Design review: an antibody Fv against a bacterial coiled-coil helix pair

This site poses a problem of charge and shape. The target is a coiled coil domain-containing protein from Bacteria, and the sequence used may be only one of its domains. The binder meets two helical stretches rich in lysine, with acidic residues set among them and only small patches of greasy or small side chains between. A binder has to pair charges correctly and still find something to pack against. The binder here is an antibody Fv, numbered sequentially along each chain. Every structure and every verdict below is computed, and no experiment stands behind any of them.

Target sequence: MKEELNKLVERLKTERDELKLRMHLASMEGKEEFSEAEKKWQQLKAKASEIADDAVETSEDLIAKTKIVGEELKETYKRISERLSQ

Starting design: VH: EVQLVESGGGLVQPGGSLRLSCVASGLTFSYYDMSWVRQAPGKGLEWVSAISDSGVFSYYSDSVKGRFTISRDSSMNTLYLQMDSLRVEDTAVYFCARLPFSEGSSSLLLNGYFDYWGQGTLVTVSS VL: QSVVTQPPSVSAAPGQKVTISCSGGSFIGSRNVVSWYQQLPGTAPKLLIYDNNKRASGIPDRFSGSKSGTSATLDITGLQTGDEADYYCGTYDGILHRGVFGGGTKLTVL

This is the structural model for those sequences.
């Protein structure tokens, strides 16, 4: 469970970095959408780091909910990336 | 327990080089942006450099840009600062710090703060 | 050079209140958010306040922060001799990727 969450965070980090490198090409609307995604990224990292560092009481439910947030962010990055390719 | 331990400080002549290290423990290092902050003797804090959690993005204050290089090694849980072309004004205690971010009060803000600090390593640049 | 201003020193008796201000520059404007740090003599800085007014873990509620416009304040109530330290405000802009600190304020508890 924790290992799967960490792998998801590492994949998202790569996807996020690639989008950040491309943001100079984005419309103002695209840049705003990425800015909102950045907040979700930082919130996800904060929760994932607390789980990884045993800084909070951790359950399978907390890990699963955190992974759901990560999967939603993954879809957001995919959508932003697709718009940049148009 | 998060711990950050700097090393590599020492005495060096102007124009010389040093490499600082900061070993992190008690955290998942790859999740965190990291930073160097320095303090000249009897002076205040001065931000020096920051690096993204992946190491892909590096940022520098104007006073060190072009002379200092920040880097990290996730397998070693270690942050580095390569300091070249050192000047007397670079004399300071150098702190390693963890740099988390928050949203602040506006949806367009992304604000960092330094939540854990090492004890520092002294760099003295003197002829 | 600091573009952020703090008074160089403040003092008060044990049990009293002090207010430390932090103002000036584009970095303390409406875009940026302020954090506060305590540096006890001979030690590393410690985070007290982030996001203008949120206390770091383990910081007692007699430390509080606020921000209005281009000015931020740190309030310390119920002063103790152990609060003698240097206090710094600071900000790190995650969009421009720049950090700045105020010049620091030395607190003396008489």
């Amino acid at each position: 469970m924790k290992e799967e969450l960490n792998k998801l965070v590492e994949r998202l980090k790569t996807e996020r970095d690639e989008l950040k490198l491309r943001m100079h090409l984005a419309s103002m609307e695209g840049k705003e959408e990425f800015s909102e995604a950045e907040k979700k990224w930082q919130q996800l990292k904060a929760k994932a780091s607390e789980i990884a560092d045993d800084a909070v009481e951790t359950s399978e439910d907390l890990i699963a909910k955190t992974k759901i947030v990560g999967e939603e962010l993954k879809e957001t990055y995919k959508r932003i990336s697709e718009r940049l390719s148009q | 327990e998060v711990q950050l331990v700097e090393s590599g400080g020492g005495l060096v002549q102007p124009g010389g080089s040093l490499r600082l290290s900061c070993v992190a423990s008690g955290l998942t290092f790859s999740y965190y942006d990291m930073s160097w902050v320095r303090q000249a003797p009897g002076k205040g804090l001065e931000w020096v450099s920051a690096i993204s959690d992946s190491g892909v993005f590096s940022y520098y204050s104007d006073s060190v840009k072009g002379r200092f290089t920040i880097s990290r090694d996730s397998s070693m849980n270690t942050l580095y600062l390569q300091m070249d072309s050192l000047r007397v004004e670079d004399t300071a205690v150098y702190f390693c710090a963890r740099l988390p971010f928050s949203e602040g009060s506006s949806s367009l803000l992304l604000n960092g703060y330094f939540d854990y600090w090492g004890q520092g390593t002294l760099v003295t640049v003197s002829s | 050079q600091s573009v952020v201003t703090q008074p160089p020193s403040v003092s008060a008796a044990p049990g009293q209140k002090v207010t430390i201000s932090c103002s000036g520059g584009s970095f303390i404007g409406s875009r940026n958010v302020v954090s506060w740090y305590q540096q006890l003599p001979g030690t590393a800085p410690k985070l007290l306040i982030y996001d203008n007014n949120k206390r770091a873990s383990g910081i007692p509620d007699r430390f509080s922060g606020s921000k209005s416009g281009t000015s931020a304040t740190l309030d310390i109530t119920g002063l103790q001799t152990g609060d003698e330290a240097d206090y710094y405000c600071g900000t790190y802009d995650g969009i421009l990727h720049r950090g700045v600190f105020g010049g620091g304020t030395k607190l003396t508890v008489l």

In the starting model, heavy-chain CDR-H1 and CDR-H2 lie across both helical stretches, CDR-H3 reaches target residues Lys39 to Gln43, and light-chain His97 hydrogen-bonds target Lys20. This design is the first baseline. Each trial is compared with the baseline of the moment, which changes only when a variant is predicted to be better.

1. Trial 1 combines heavy-chain mutations S30E, D53T and S107G. In CDR-H1, Ser30 hydrogen-bonds target Glu10, and its backbone bonds Lys13. In CDR-H2, Asp53 forms a salt bridge with Lys45 and packs on Lys13, though it sits near the like-charged Asp17. In CDR-H3, the Ser107 backbone bonds Lys39. Scored against the baseline, the variant's predicted binding is judged far worse, and the baseline stays. The model gives no dependable placement for the new residues. One likely factor is charge: Thr53 cannot form the salt bridge, and Glu30 would sit near Glu10.

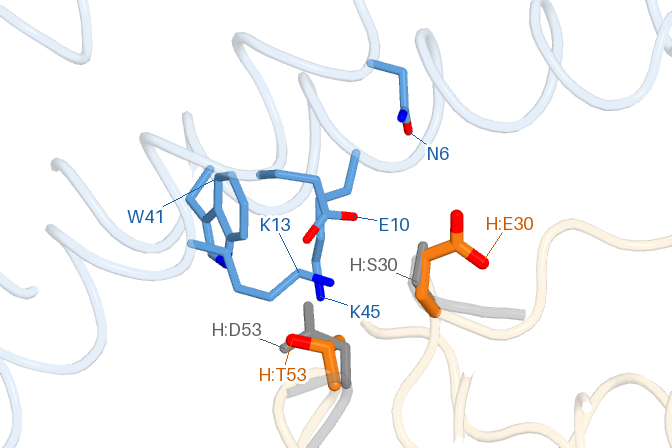
Heavy-chain S30E and D53T laid onto the earlier pose, with old side chains gray, new ones orange and target residues, including Glu10, Lys13 and Lys45, blue. The close-ups each come from a single predicted structure, whose polar contacts are dashed; the text goes by what most predictions agree on, which may be fewer bonds.

2. Trial 2 makes one mutation, heavy-chain F114A, in CDR-H3. Phe114 has no steady contact with the target. On a quick pass, F114A seems to hurt predicted binding badly, and the baseline stays. The variant's pose is too uncertain to read contacts from. Contacts don't explain the loss; perhaps the large aromatic ring helps hold the loop in shape.

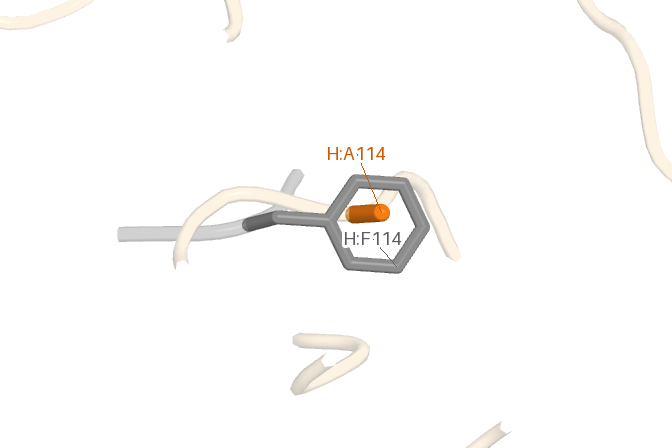
Heavy-chain F114A, with no target residue close enough to be drawn.

3. Trial 3 combines heavy-chain F57S, E103D and L109G. Phe57, in CDR-H2, packs on target Asp17, Lys20 and Leu21. Glu103, in CDR-H3, hydrogen-bonds and packs on Gln43, while Leu109 only grazes Lys39. With all three in place, the binder is predicted to bind the target far worse, and the baseline stays. No reliable new contacts can be read. Losing the bulk of Phe57 is a plausible contributor, but the three mutations are not separated here.

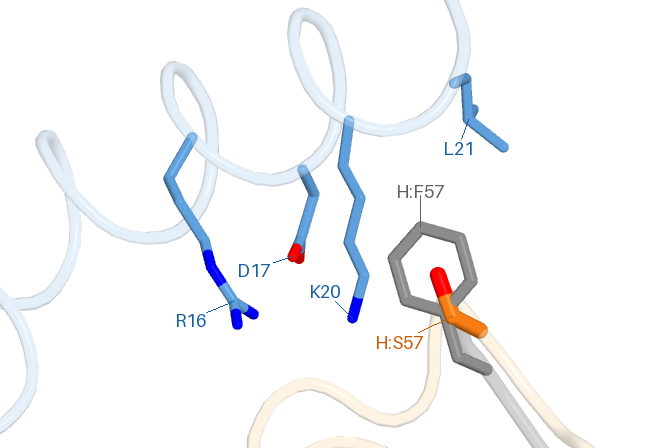
Heavy-chain F57S beside target residues Asp17, Lys20 and Leu21.

4. Trial 4 combines heavy-chain T28R, E103F and L108S. Thr28, in CDR-H1, bonds target Asp53 through both side chain and backbone. Glu103 holds Gln43, and Leu108, in CDR-H3, makes slight contact with Lys39. The way I see it, this set is a predicted loss for binding, plain rather than large, and the baseline stays. The model does not settle the new side chains. Phe103 cannot replace the polar side-chain bond to Gln43, which may matter, though the mutations arrive together.

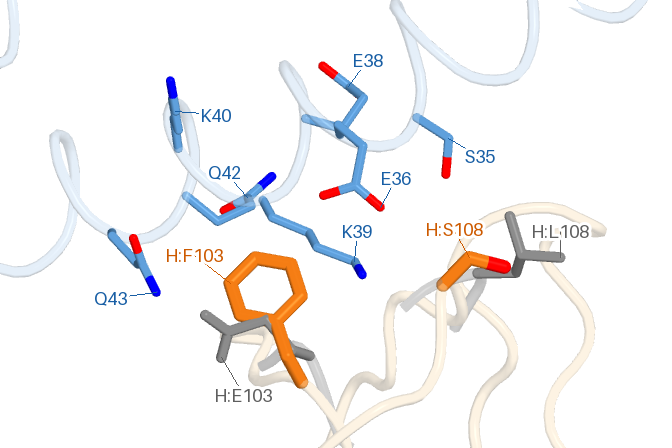
Heavy-chain E103F and L108S near target residues Lys39, Gln42 and Gln43.

5. Trial 5 makes heavy-chain F57D alone, at the CDR-H2 position that packs on target Asp17, Lys20 and Leu21. The call, as a prediction, is far worse, and the baseline stays. The new contacts remain unresolved. Aspartate gives up the aromatic surface and brings a negative charge near Asp17, which probably outweighs any attraction to Lys20.

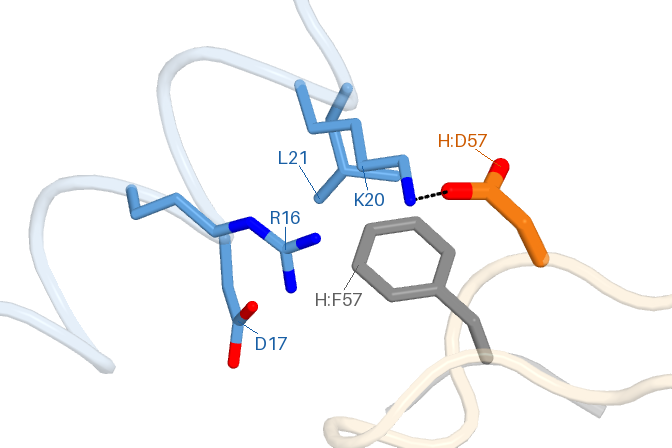
Heavy-chain F57D beside target residues Asp17, Lys20 and Leu21.

6. Trial 6 makes heavy-chain D53Q alone. Asp53 pairs with target Lys45 and packs on Lys13, with Asp17 nearby. Scored against the baseline, its predicted binding is judged far worse, and the baseline stays. No trustworthy pose shows what Gln53 touches. Glutamine is polar but uncharged, so the likely cost is the salt bridge to Lys45.

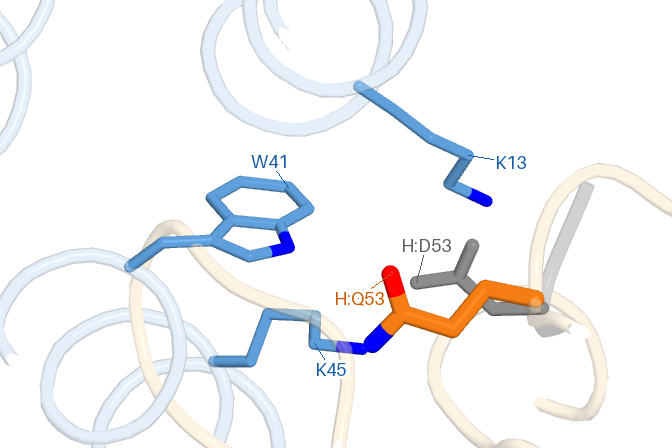
Heavy-chain D53Q laid onto the earlier pose, near target residues Lys13, Trp41 and Lys45.

7. Trial 7 combines heavy-chain S30K, Y31Q and E103R. Ser30 bonds target Glu10 and Lys13, Tyr31 in CDR-H1 hydrogen-bonds Asn6 and packs on Val9, Ala48 and Ser49, and Glu103 holds Gln43. On a quick pass, the set seems to hurt predicted binding severely, and the baseline stays. The new contacts cannot be read with confidence. Gln31 lacks the aromatic ring that covers Val9 and Ala48, a possible cause among three.

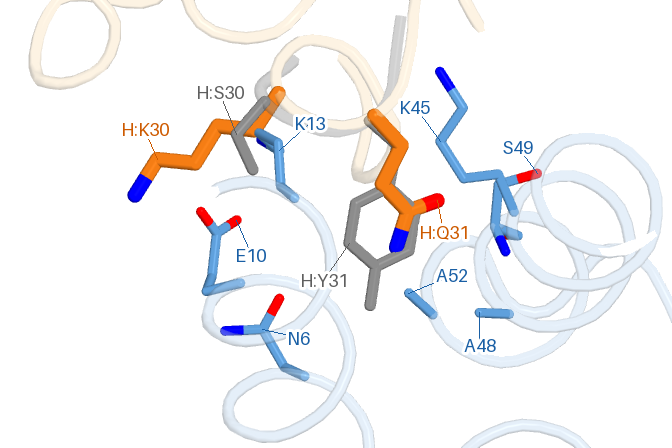
Heavy-chain S30K and Y31Q laid onto the earlier pose, near target residues Asn6, Glu10, Lys13 and Ala48.

8. Trial 8 combines heavy-chain S30Y, F57N and S107E. Ser30 bonds target Glu10 and Lys13, Phe57 packs on Asp17, Lys20 and Leu21, and the Ser107 backbone bonds Lys39. With these in place, the binder is predicted to bind far worse, and the baseline stays. The modelled placement is again unsure. Asn57 is smaller and polar, a poor stand-in for Phe57's packing, though Tyr30 and Glu107 may share the blame.

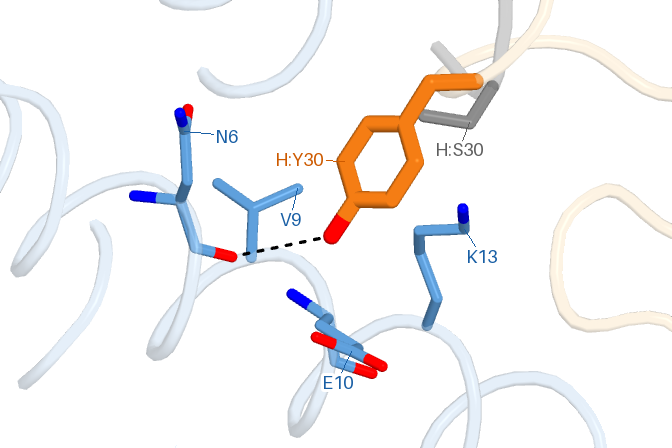
Heavy-chain S30Y near target residues Asn6, Val9, Glu10 and Lys13.

9. Trial 9 combines heavy-chain T28R, Y32D and E103F. Thr28 bonds target Asp53, Tyr32 in CDR-H1 hydrogen-bonds Ser49 and Asp53 and packs on Ser49, and Glu103 holds Gln43. The way I see it, this is a predicted loss for binding, plain in size, and the baseline stays. What the new residues touch is left open. Asp32 would put a negative charge near Asp53, which may contribute.

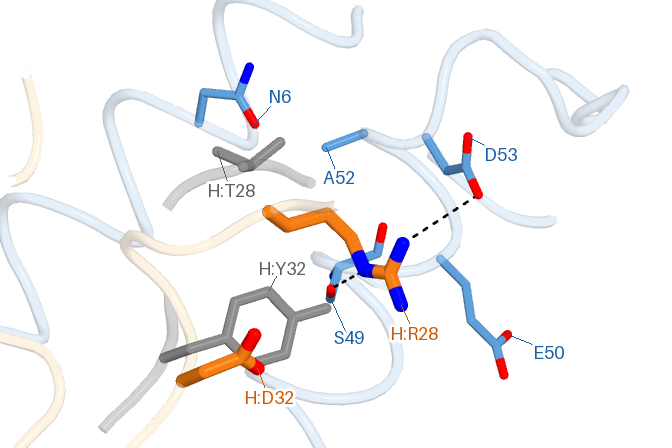
Heavy-chain T28R and Y32D near target residues Asn6, Ser49 and Asp53.

10. Trial 10 makes heavy-chain F57Y alone, at the position that packs on target Asp17, Lys20 and Leu21. The call is far worse, again as a prediction, and the baseline stays. No firm pose emerges. Tyrosine keeps the ring and adds only a hydroxyl, so this spot may not tolerate the extra polar group.

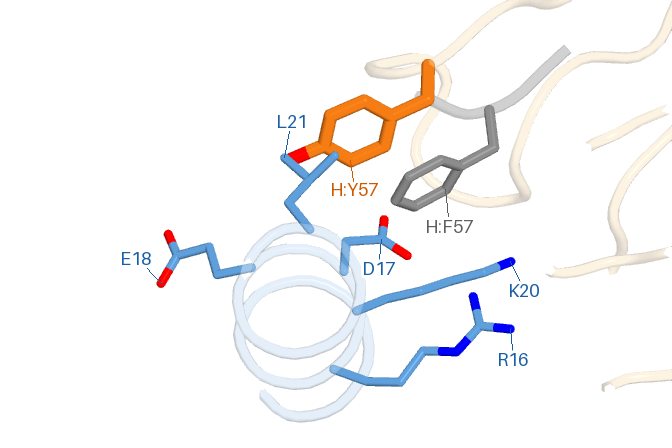
Heavy-chain F57Y beside target residues Asp17, Lys20 and Leu21.

11. Trial 11 makes heavy-chain F57M alone, at the same contact with target Asp17, Lys20 and Leu21. Scored against the baseline, its predicted binding is judged far worse, and the baseline stays. The new contacts are not resolved. Methionine is greasy but not aromatic, which suggests that hydrophobicity alone does not satisfy this spot.

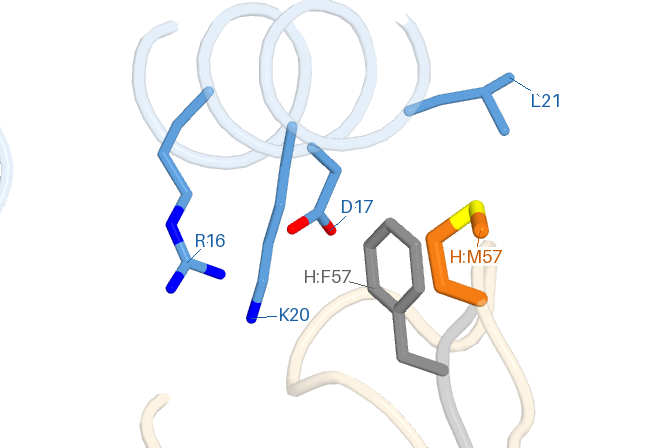
Heavy-chain F57M beside target residues Asp17, Lys20 and Leu21.

12. Trial 12 combines heavy-chain Y32D, S106P and L110H. Tyr32 bonds target Ser49 and Asp53. In CDR-H3, Ser106 has only marginal contact with Lys39, and Leu110 packs on Gln42. On a quick pass, the set seems to hurt predicted binding badly, and the baseline stays. The variant's contacts are too uncertain to list. Losing Tyr32's ring and gaining a charge near Asp53 may be part of it, but nothing here isolates that.

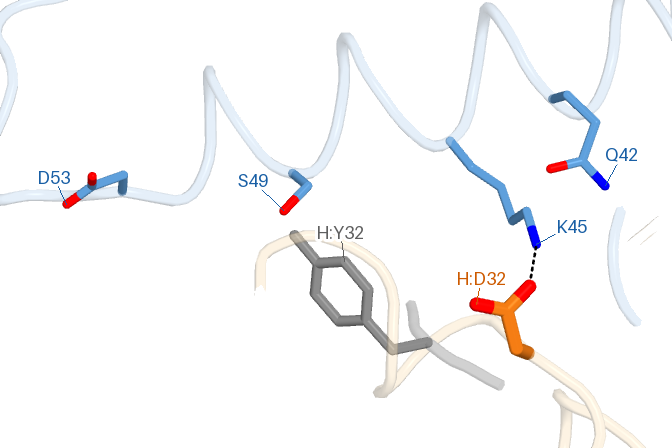
Heavy-chain Y32D near target residues Gln42, Lys45, Ser49 and Asp53.

13. Trial 13 makes light-chain L96N alone, in CDR-L3. Leu96 has no steady contact with the target. With L96N in place, the binder is predicted to bind the target better, and this variant becomes the baseline. Asn96 has no steady contact either, so the contacts don't explain the gain.

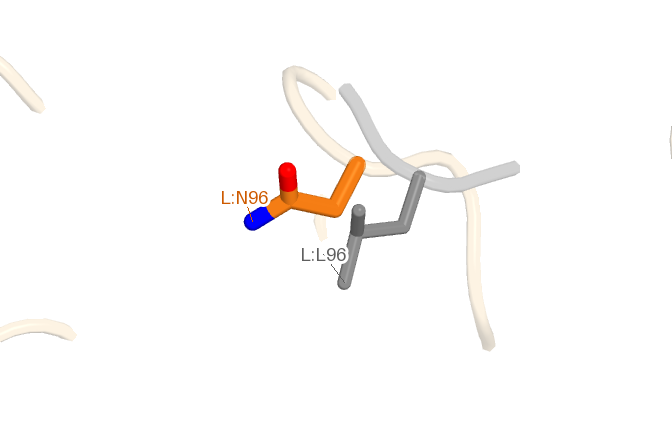
Light-chain L96N, with no target residue close enough to be drawn.

14. Trial 14 adds heavy-chain L108D to that baseline. Leu108 only brushes target Lys39. The way I see it, this is a predicted non-event for binding, and the baseline stays. Asp108 still only brushes Lys39. Elsewhere, heavy-chain Tyr59 gains a hydrogen bond to Lys20 while Glu103 stops packing on Lys39, changes that may roughly cancel.

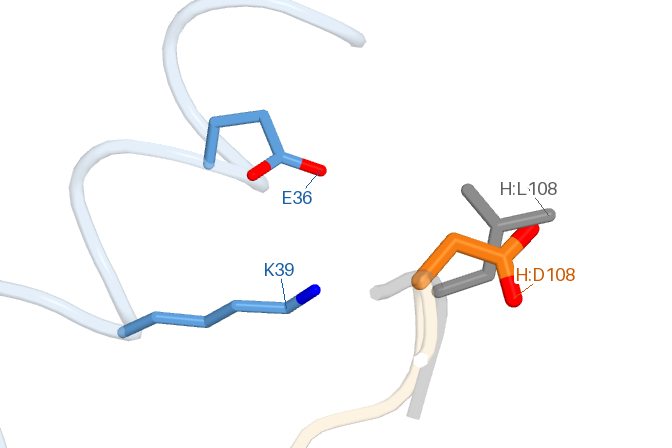
Heavy-chain L108D near target residues Glu36 and Lys39.

15. Trial 15 combines heavy-chain T28R, P100G and L108D. Thr28 bonds target Asp53, Pro100 in CDR-H3 has no steady target contact, and Leu108 barely meets Lys39. The call is no predicted difference, and the baseline stays. Arg28 now hydrogen-bonds Asn6 and packs on Ala52, and the Asp108 backbone bonds Lys39. Gly100 stays out of contact. Tyr32 loses its packing on Ser49, Glu103 its packing on Lys39, and Ser107 its backbone bond there. Gains and losses plausibly offset.

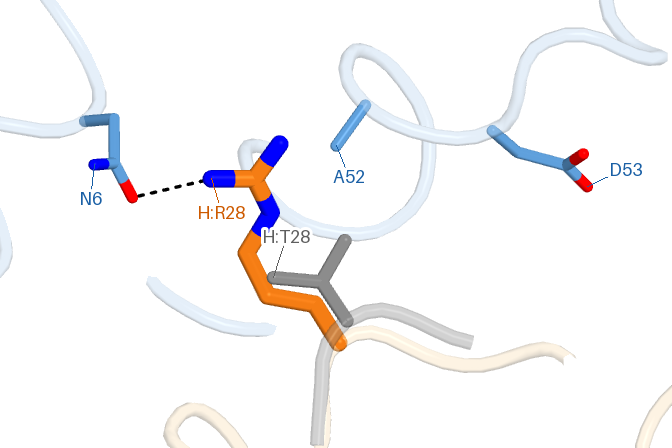
Heavy-chain T28R near target residues Asn6, Ala52 and Asp53.

16. Trial 16 combines heavy-chain S102T, L108D and N111V, all in CDR-H3. Ser102 and Asn111 have no steady target contact, and Leu108 has a slight one with Lys39. Scored against the baseline, the predicted binding is judged better, and this variant becomes the baseline. The three positions' contacts are essentially unchanged, and light-chain His97 loses its bond to Lys20, so contacts don't explain the gain. L108D alone is neutral in trial 14, which points to S102T, N111V or the combination.

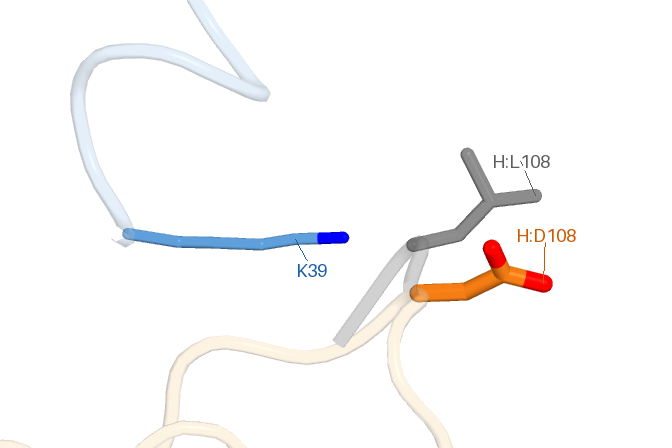
Heavy-chain L108D near target residue Lys39.

17. Trial 17 adds heavy-chain P100G alone. Pro100 has no steady target contact. On a quick pass, P100G seems to help predicted binding, and this variant becomes the baseline. Gly100 comes only marginally near Gln42, but neighbouring Phe101 now packs on Lys45 and Ala46. Thr28 loses its backbone bond to Asp53, Tyr31 its packing on Ala52 and Tyr32 its packing on Ser49. Glycine's greater flexibility may let Phe101 settle better.

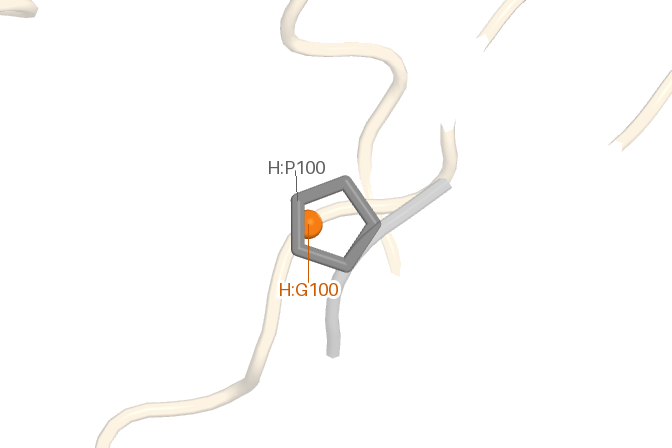
Heavy-chain P100G, with no target residue close enough to be drawn.

The overall best is therefore the trial 17 design, carrying light-chain L96N and heavy-chain P100G, S102T, L108D and N111V. It is predicted to bind far better than the start, with a confidently modelled interface.

Final design: VH: EVQLVESGGGLVQPGGSLRLSCVASGLTFSYYDMSWVRQAPGKGLEWVSAISDSGVFSYYSDSVKGRFTISRDSSMNTLYLQMDSLRVEDTAVYFCARLGFTEGSSSDLLVGYFDYWGQGTLVTVSS VL: QSVVTQPPSVSAAPGQKVTISCSGGSFIGSRNVVSWYQQLPGTAPKLLIYDNNKRASGIPDRFSGSKSGTSATLDITGLQTGDEADYYCGTYDGINHRGVFGGGTKLTVL

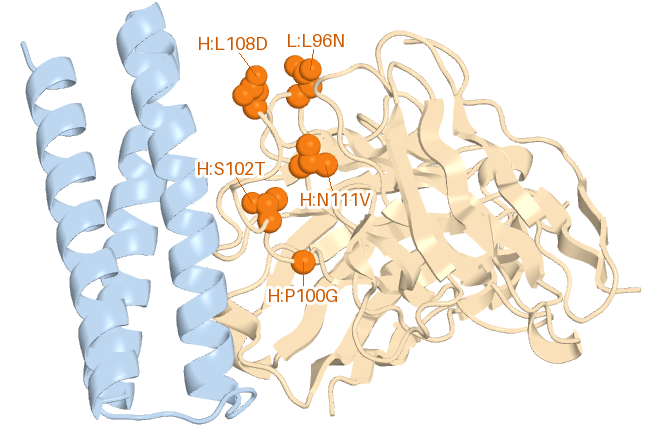
The whole final complex, with the target pale blue, the binder pale orange and the side chains that differ from the start shown as orange spheres.

What this target wants, as far as the predictions go, is a heavy chain that anchors through CDR-H1 and CDR-H2. Position 57 favors phenylalanine against target Asp17, Lys20 and Leu21: tyrosine, methionine and aspartate each fare far worse alone, and serine and asparagine do so in combinations. Position 53 favors aspartate, whose negative charge pairs with Lys45; glutamine alone is far worse, and threonine is too in company.

In CDR-H1, the predictions favor keeping small, polar Ser30 by Glu10 and Lys13, and aromatic, hydrogen-bonding Tyr31 and Tyr32 by Asn6, Val9 and Ser49. Replacements there fail only in groups, so that advice is softer. Position 28 looks more tolerant: arginine appears in two losing sets but also in a neutral one.

In CDR-H3, Phe101 is best left free to pack on Lys45, Ala46 and Ser49, which glycine at position 100 appears to assist in the final background. Phe114 should stay, despite touching nothing. Changes at Glu103 appear only in losing sets, so its own role is unsettled. The thing to avoid is trading away the aromatic packing at 57 or the negative charge at 53; the safer room for change, on these predictions, lies at positions with little or no target contact, tested one at a time, since Phe114 shows that such positions can still matter.